# Reshaping a nanobody against PchR

The target is the regulatory protein PchR from Prevotella sp., possibly a single domain of it. The site consists of helical surfaces and adjoining loop residues.

Target sequence: MELEKQDEKHLYDLNIQDIQTIYKIKEQILEHPEIPPIIKELAVCATMSPSKLKRLFKQIFGNPIFNYCQEFRMKEAARLLKEEKLSVSDVGYQLGFTNLSHFSRVFQEHIGMKPKQYSQS

Starting nanobody: EVQLLESGGGLVQPGGSLRLSCAASGRTFKIYSMAWFRQAPGKERELVSEISFVGNINYADSVKGRFTISRDNSKNTLYLQMNSLKPEDTAVYYCNARLLRGGRTFDYWGQGTLVTVSS

Computed backbone of the complex, before any changes:
Amino acid sequence: MELEKQDEKHLYDLNIQDIQTIYKIKEQILEHPEIPPIIKELAVCATMSPSKLKRLFKQIFGNPIFNYCQEFRMKEAARLLKEEKLSVSDVGYQLGFTNLSHFSRVFQEHIGMKPKQYSQS
Amino acid sequence: EVQLLESGGGLVQPGGSLRLSCAASGRTFKIYSMAWFRQAPGKERELVSEISFVGNINYADSVKGRFTISRDNSKNTLYLQMNSLKPEDTAVYYCNARLLRGGRTFDYWGQGTLVTVSS
């Protein structure tokens, strides 16, 4: 019996329906990674309060919804640059960035190098 | 994007039954709210029934108790069981997949299947 598992709120708040719903919410977010998630909208879809949605998502996937989505967008950016050979600007805009300097900074934070450098490596 | 193809329409006598199917392809079916709409000649398209991706079901009053919506996510298929059919049920029936993201509604529609209820 672990102390983290004995954090009874975690164990008693989860049921099969809620877990399945959170996985479906993740899939819905990843269907359109270029569109930032809106917590209130997702909560209505999930038939949950916003606070419950955020808590369960972080509990199940280990990251807040926005961070999870951002990590996925940067992995997809890396794939597009390397495998599809798209330009840095095309990738940034395709993933919903309106500011390419911001895109480059976020990409470097997640991937470890700038997008142009990554595409050439 | 999701592509939808309806089937199962036809000619049936009043009191009869039909089962409509809507096959989905191209995207993850399970994340969409699904619905059947219908449009009779000269009328506006109207909601018949819907089933959300979490399983919440609604019916139009005119079909409640006679129609049953269901979805099979493993087969990417939406169904409409229509019993006790009436002449006023005559319409083209459309499958709809809906996703709400970023304050926008993303709608995908099939081409429709004709149901004619006539003696």

Numbering is sequential along each chain, with no antibody scheme. Residues belong to the binder unless marked as the target's. Of the three binding loops, CDR1 starts beside target E27, Q28 and E31, CDR2 lies against target T21, K24, I25, C45 and A46, and CDR3 reaches from target Q28 to E41.

All structures and outcomes here are computed predictions, judged at the interface, and none is measured. Each step mutates the parent, meaning the best design so far, and is compared with it.

## Step 1

Q: Does T28S+L100I+G102S make the binder stick better?

A: Yes, predicted binding improves, and this becomes the parent. In CDR3, S102 keeps glycine's backbone hydrogen bond to target E41, adds one to the backbone of target P36 and rests against target I38. I100 gives up leucine's packing on target E41 and only grazes target C45, while S28 in CDR1 stays peripheral. Elsewhere, I31 gains target K24 and R104 gains target I35, but R101 stops packing against target I29. No single mutation can take the credit.

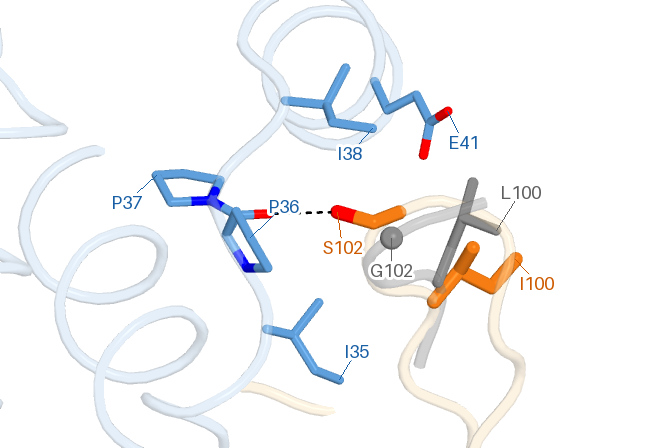
G102S and L100I near target P36, I38 and E41, with old side chains gray, new ones orange and target residues blue. Each close-up shows one of several predicted models, with close polar atoms joined by dashes; the discussion ignores those that don't recur across predictions.

## Step 2

Q: Can the S28T+N56V+R101Q variant out-bind the parent?

A: No, it is predicted to fall far short, with no reliable placement on the target. The parent's R101 hydrogen-bonds to the backbone of target Q28, I29, H32 and I35, a network that the shorter glutamine probably cannot reproduce. Valine also lacks the amide of N56, a CDR2 residue that bonds to target T47. Either loss could matter.

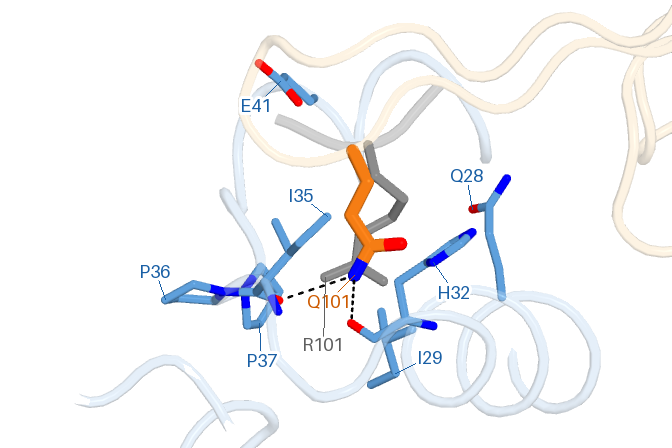
R101Q with target Q28, I29, H32 and I35.

## Step 3

Q: How would you describe the impact of Y32R on binding?

A: Strongly negative, the prediction suggests. Y32 in CDR1 hydrogen-bonds to target E31. Arginine might seem a natural partner for that glutamate, yet no dependable complex emerges. Charge attraction apparently cannot replace the tyrosine's shape or bonding geometry.

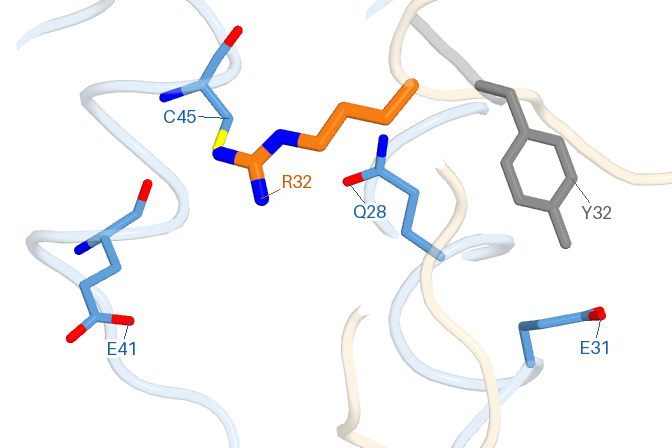
Y32R laid onto the parent's pose, near target Q28 and E31.

## Step 4

Q: In your view, does N56T+L99A+S102T give a better grip?

A: No, predicted binding is much worse, and the binder's position becomes uncertain. Alanine removes most of the L99 side chain that lies against target Q28. The threonines alter residues that hydrogen-bond to target T47, P36 and E41. Lost packing and disturbed bonds are both plausible causes.

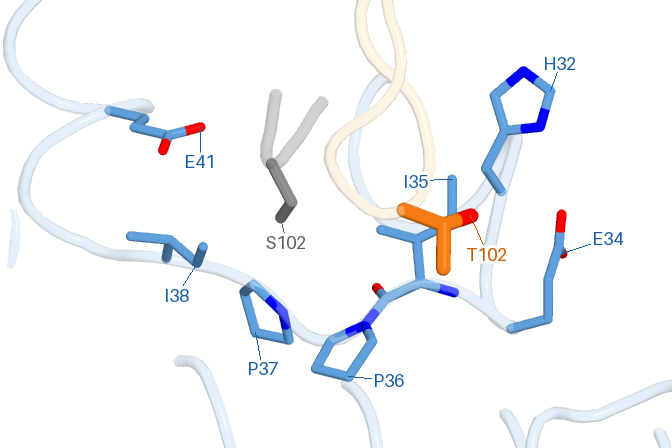
S102T overlaid on the parent's pose, beside target P36, I38 and E41.

## Step 5

Q: Can S28N+Y32N+R101K out-bind the parent?

A: No, it falls well short in the prediction and finds no convincing pose. Asparagine may not reach target E31 as Y32 does. Lysine keeps the charge of R101 but lacks the branched tip suited to bonding along the target's backbone. S28 has little contact to lose.

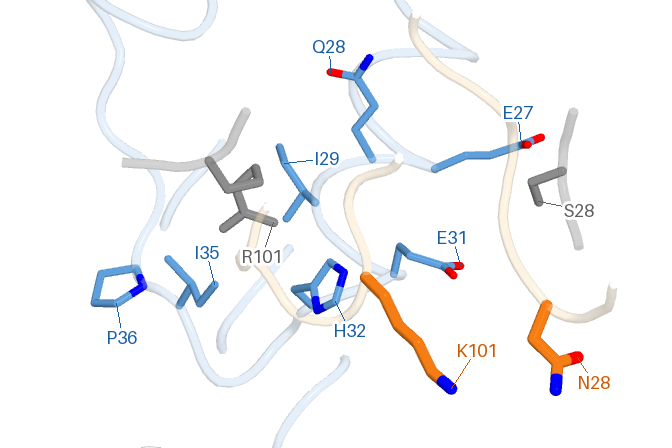
R101K and S28N on the parent's pose, with target E27, E31, H32 and I35.

## Step 6

Q: What impact does R27S+I100N have on binding?

A: Most likely a large negative one, as modelled. In the parent, R27 only brushes target E31, and I100 target C45. The variant sits differently: S27 has no stable contact, and N100 packs and hydrogen-bonds with target Q94, outside the original site. New hydrogen bonds need not mean a better interface.

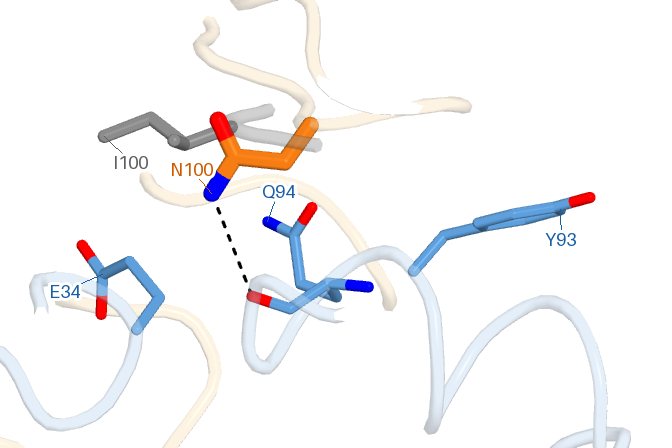
I100N near target E34, Y93 and Q94, with the parent laid onto the variant's pose.

## Step 7

Q: Does F53Y+L99Y help the binder hold on?

A: No, it makes predicted binding far worse, leaving no trustworthy pose. F53 in CDR2 nestles among target K24, I25, Q28 and C45, where an added hydroxyl may be hard to accommodate. Tyrosine is also bulkier than L99 and could crowd target Q28. Their effects cannot be separated here.

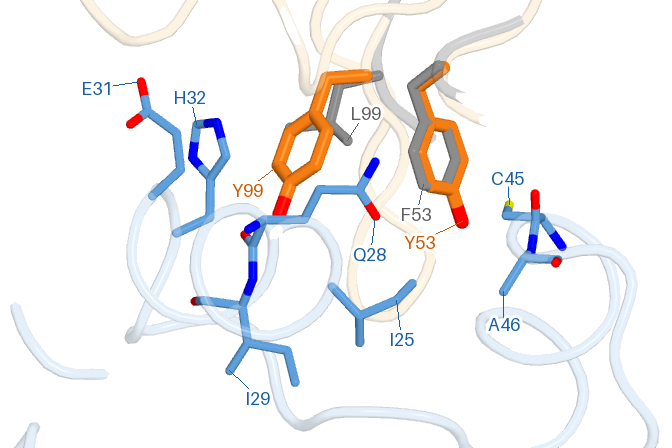
F53Y and L99Y on the parent's pose, with target I25, Q28 and C45.

## Step 8

Q: Can the L99I+R101L variant out-bind the parent?

A: Yes, it is predicted to, and both mutations carry forward. I99 preserves leucine's packing against target Q28. L101 trades arginine's backbone hydrogen bonds and contact with target I35 for packing against target H32. Meanwhile K30 gains target K24, and I31 loses target E31. Nonpolar contact may compensate for the lost bonds because leucine is easier to remove from water than arginine, though neither mutation is tested alone.

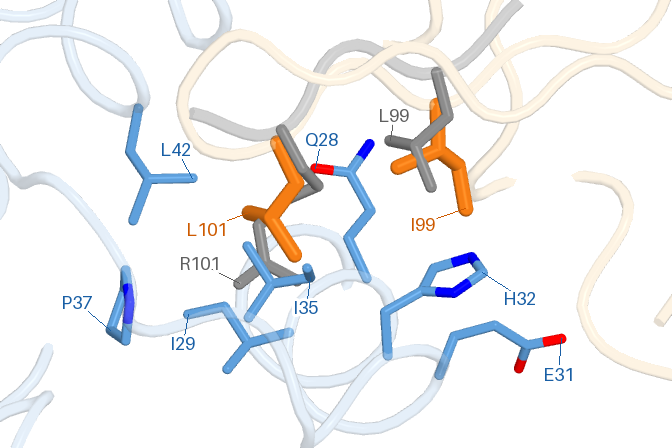
R101L and L99I among target Q28, I29, H32 and I35.

## Step 9

Q: How would you describe the effect of V54Y+L101V?

A: Sharply negative, by prediction, with no clear docking position. V54 in CDR2 fits against target T21 and A46, where tyrosine may be too large. Valine at 101 remains hydrophobic but may be too short to meet target H32 as leucine does.

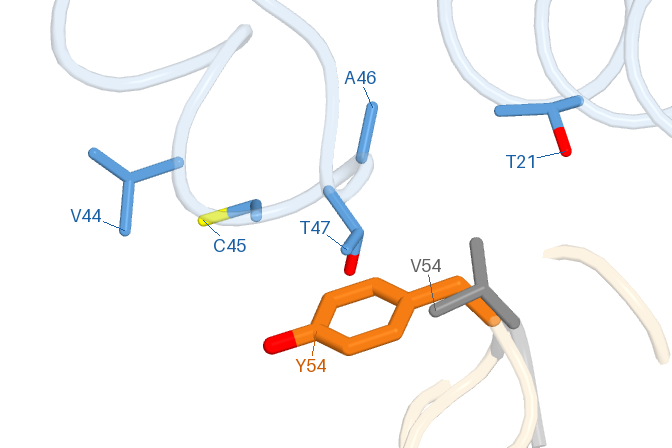
V54Y laid onto the parent's pose, near target T21 and A46.

## Step 10

Q: Would you say I31F+Y32S+R104K makes the binder stick better?

A: No, modelled binding is much worse, and no reliable pose remains. I31 lies closely against target K24, E27 and Q28, so a phenyl ring could crowd that helix. Y32 now only skims target E31, though its ring may support CDR1. Lysine could also alter the packing of R104 against target I35.

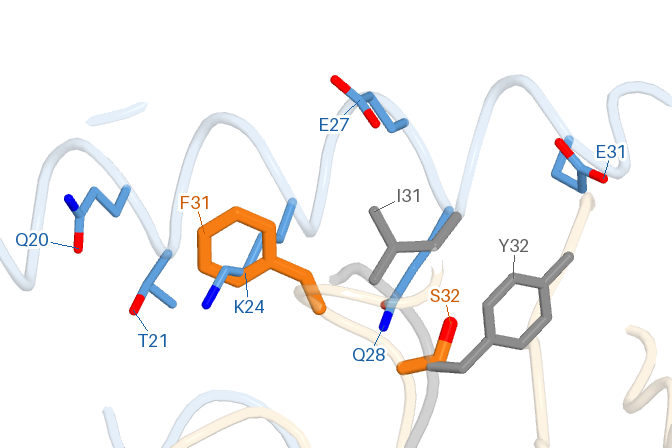
I31F and Y32S on the parent's pose, with target K24, E27, Q28 and E31.

## Step 11

Q: Can S102W+F106L bind more tightly than the parent?

A: No, it is predicted to fall far behind, with its placement unresolved. S102 hydrogen-bonds to the backbone of target P36 and I38, probably leaving little room for tryptophan. F106L also removes the CDR3 ring that rests on target H32 and I35.

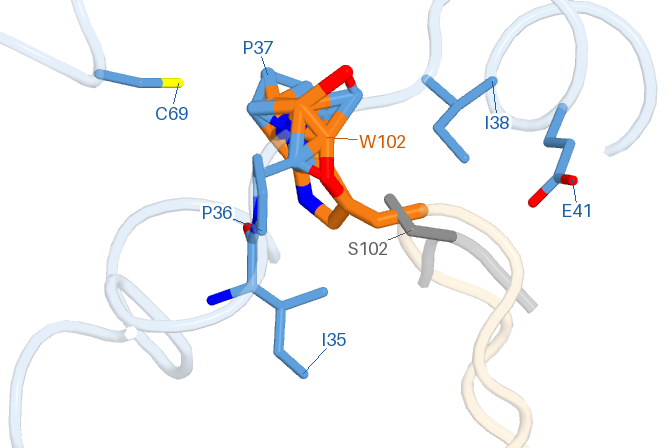
S102W beside target P36, I38 and E41.

## Step 12

Q: What is the impact of F53L+S102D+F106K?

A: Very negative, most likely, as no credible complex is predicted. The rings facing target I25 and C45 (F53) and target H32 and I35 (F106) are both gone. Aspartate also puts a negative charge near target E41 and cannot donate a hydrogen bond as serine's hydroxyl can.

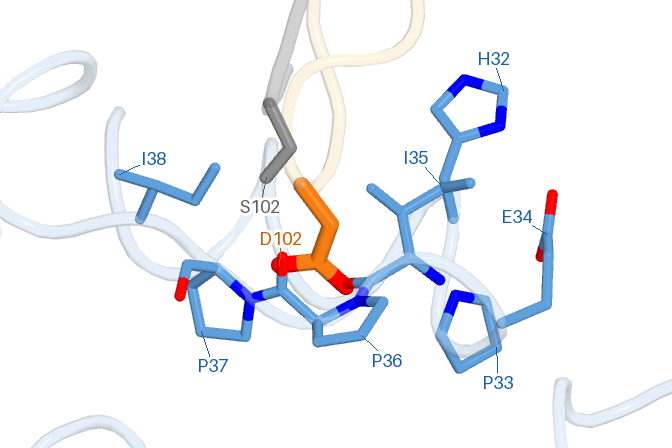
S102D overlaid on the parent's pose, near target I35, P36 and I38.

## Step 13

Q: Does V54T+R104S improve the binder's hold?

A: No, predicted binding drops steeply, and the pose is uncertain. Threonine resembles valine in shape but brings a hydroxyl to the contact with target T21 and A46. Serine lacks the long chain that R104 lays against target I35. Both may sacrifice nonpolar contact.

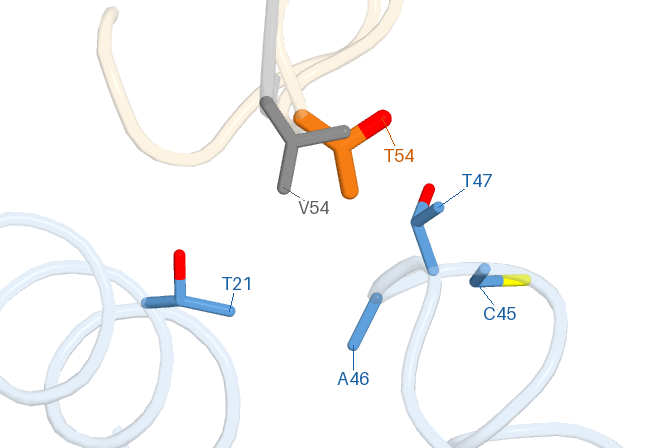
V54T on the parent's pose, with target T21, C45 and A46.

## Step 14

Q: Can the I99N variant out-bind the parent?

A: No, it falls far short in the prediction, without a dependable pose. I99 packs against target Q28. Asparagine is similar in size and could in principle hydrogen-bond to glutamine, so this isolated change suggests that the position needs hydrophobic packing.

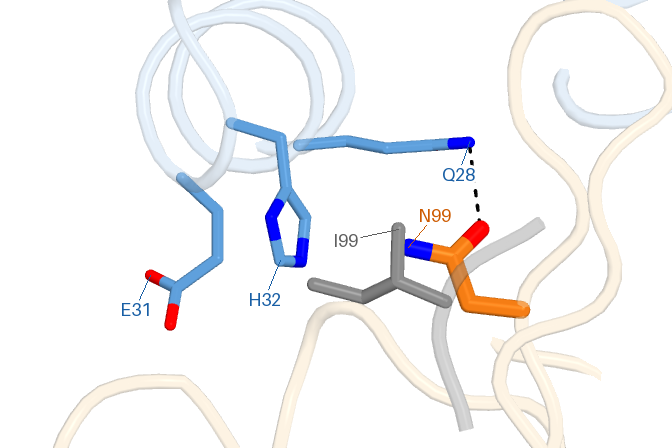
I99N near target Q28, E31 and H32.

## Step 15

Q: How would you describe the impact of F53H+F106W?

A: Strongly negative in the model, which cannot place the binder reliably. Both positions stay aromatic, but histidine is more polar than F53 against target I25 and C45, and tryptophan is larger than F106 against target H32 and I35. Aromatic character alone seems insufficient in at least one spot.

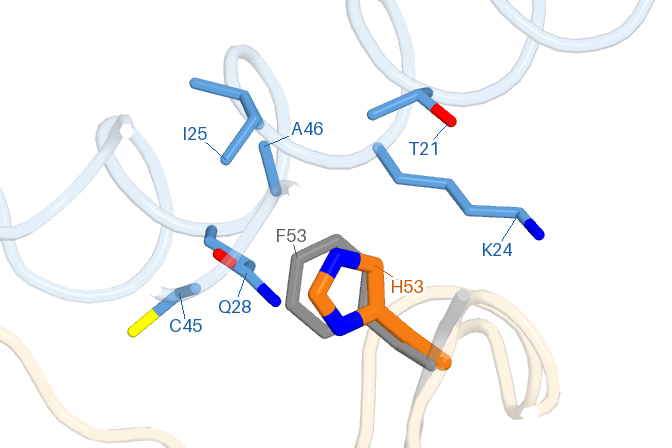
F53H laid onto the parent's pose, among target K24, I25, Q28 and C45.

## Step 16

Q: Does R104F+F106L make the binder stick better?

A: No, computed binding is far worse, with no convincing arrangement. R104 and F106 both lean on target I35, and F106 also meets target H32. Hydrophobic replacements might seem suitable there, so the contacts do not readily explain the loss.

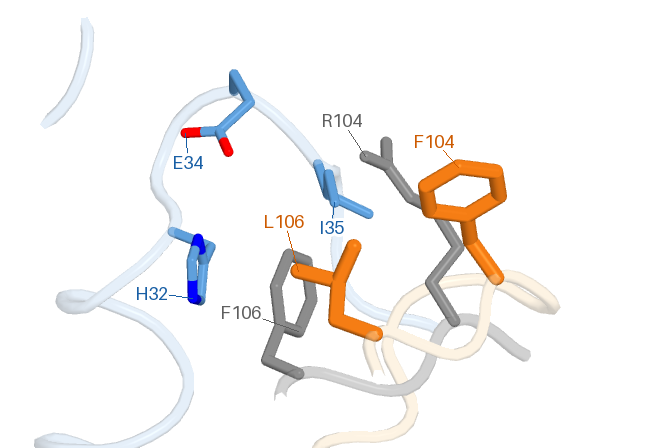
F106L and R104F beside target H32, E34 and I35.

## Step 17

Q: Can G103N+F106T out-bind the parent?

A: No, it is expected to fall well short, and its pose is unsettled. The backbone of G103 hydrogen-bonds to target E41, perhaps in a conformation that asparagine disturbs. Threonine also offers target H32 and I35 much less surface than F106 does.

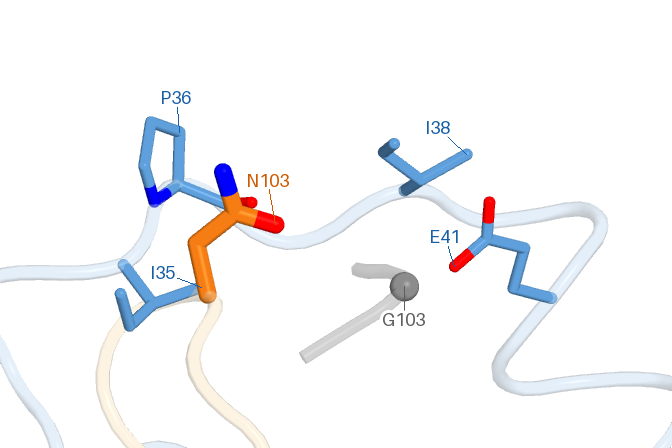
G103N on the parent's pose, near target I38 and E41.

## Step 18

Q: What impact does S102G have on binding?

A: Positive, the prediction suggests, and the reversion is kept. Glycine gives up serine's contacts with target P36 and I38 but retains the backbone bond to target E41. I100 now packs against target E41 and C45, and I31 regains target E31, although K30 loses a salt bridge to target E27. Glycine may let CDR3 settle more closely, which hints that step 1 succeeded despite its serine, though the surrounding sequence has since changed.

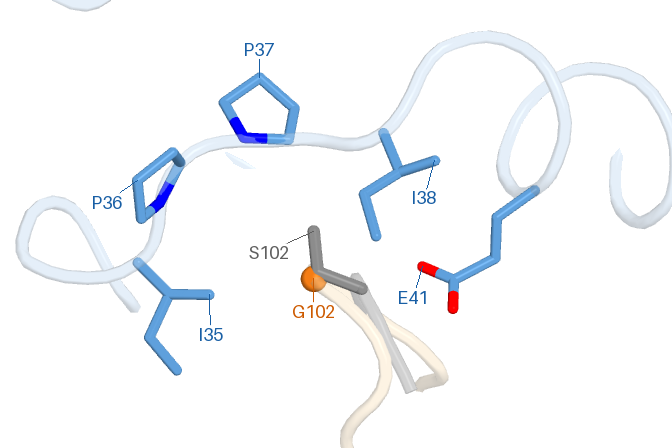
S102G with target P36, I38 and E41.

## What the target asks of a binder

The best design is the one from step 18, carrying T28S+L99I+L100I+R101L relative to the start. It is predicted to bind far better than the starting nanobody, with a confidently modelled interface.

Final sequence: EVQLLESGGGLVQPGGSLRLSCAASGRSFKIYSMAWFRQAPGKERELVSEISFVGNINYADSVKGRFTISRDNSKNTLYLQMNSLKPEDTAVYYCNARIILGGRTFDYWGQGTLVTVSS

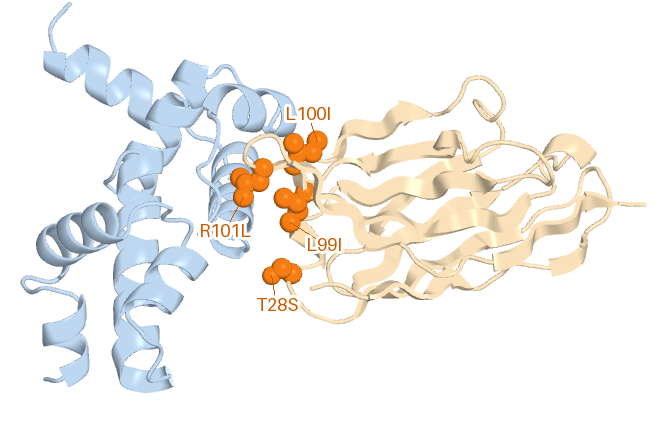
The whole final complex, with the target pale blue, the binder pale orange and side chains that differ from the start as orange spheres.

The predictions favor closely fitted hydrophobic side chains. I31 lies along target K24, E27, Q28 and E31, F53 covers the patch around target I25 and C45, and V54 meets target T21 and A46. In CDR3, I99 rests on target Q28, I100 on target E41 and C45, and L101 on target I29, H32, I35 and P37, while R104 and F106 add packing around target I35.

The favored hydrogen bonds come mostly from the binder's backbone: I31 to target Q28, F53 to target K24, and G102 and G103 to target E41. N56 adds a polar link to target T47.

Single mutations give the firmest guidance: the predictions prefer glycine over serine at 102, isoleucine over asparagine at 99, and tyrosine over arginine at 32. They also disfavor bulky or charged residues at 102 and the tested replacements of I31, F53, V54, N56, G103, R104 and F106, although those warnings rest on combined mutations.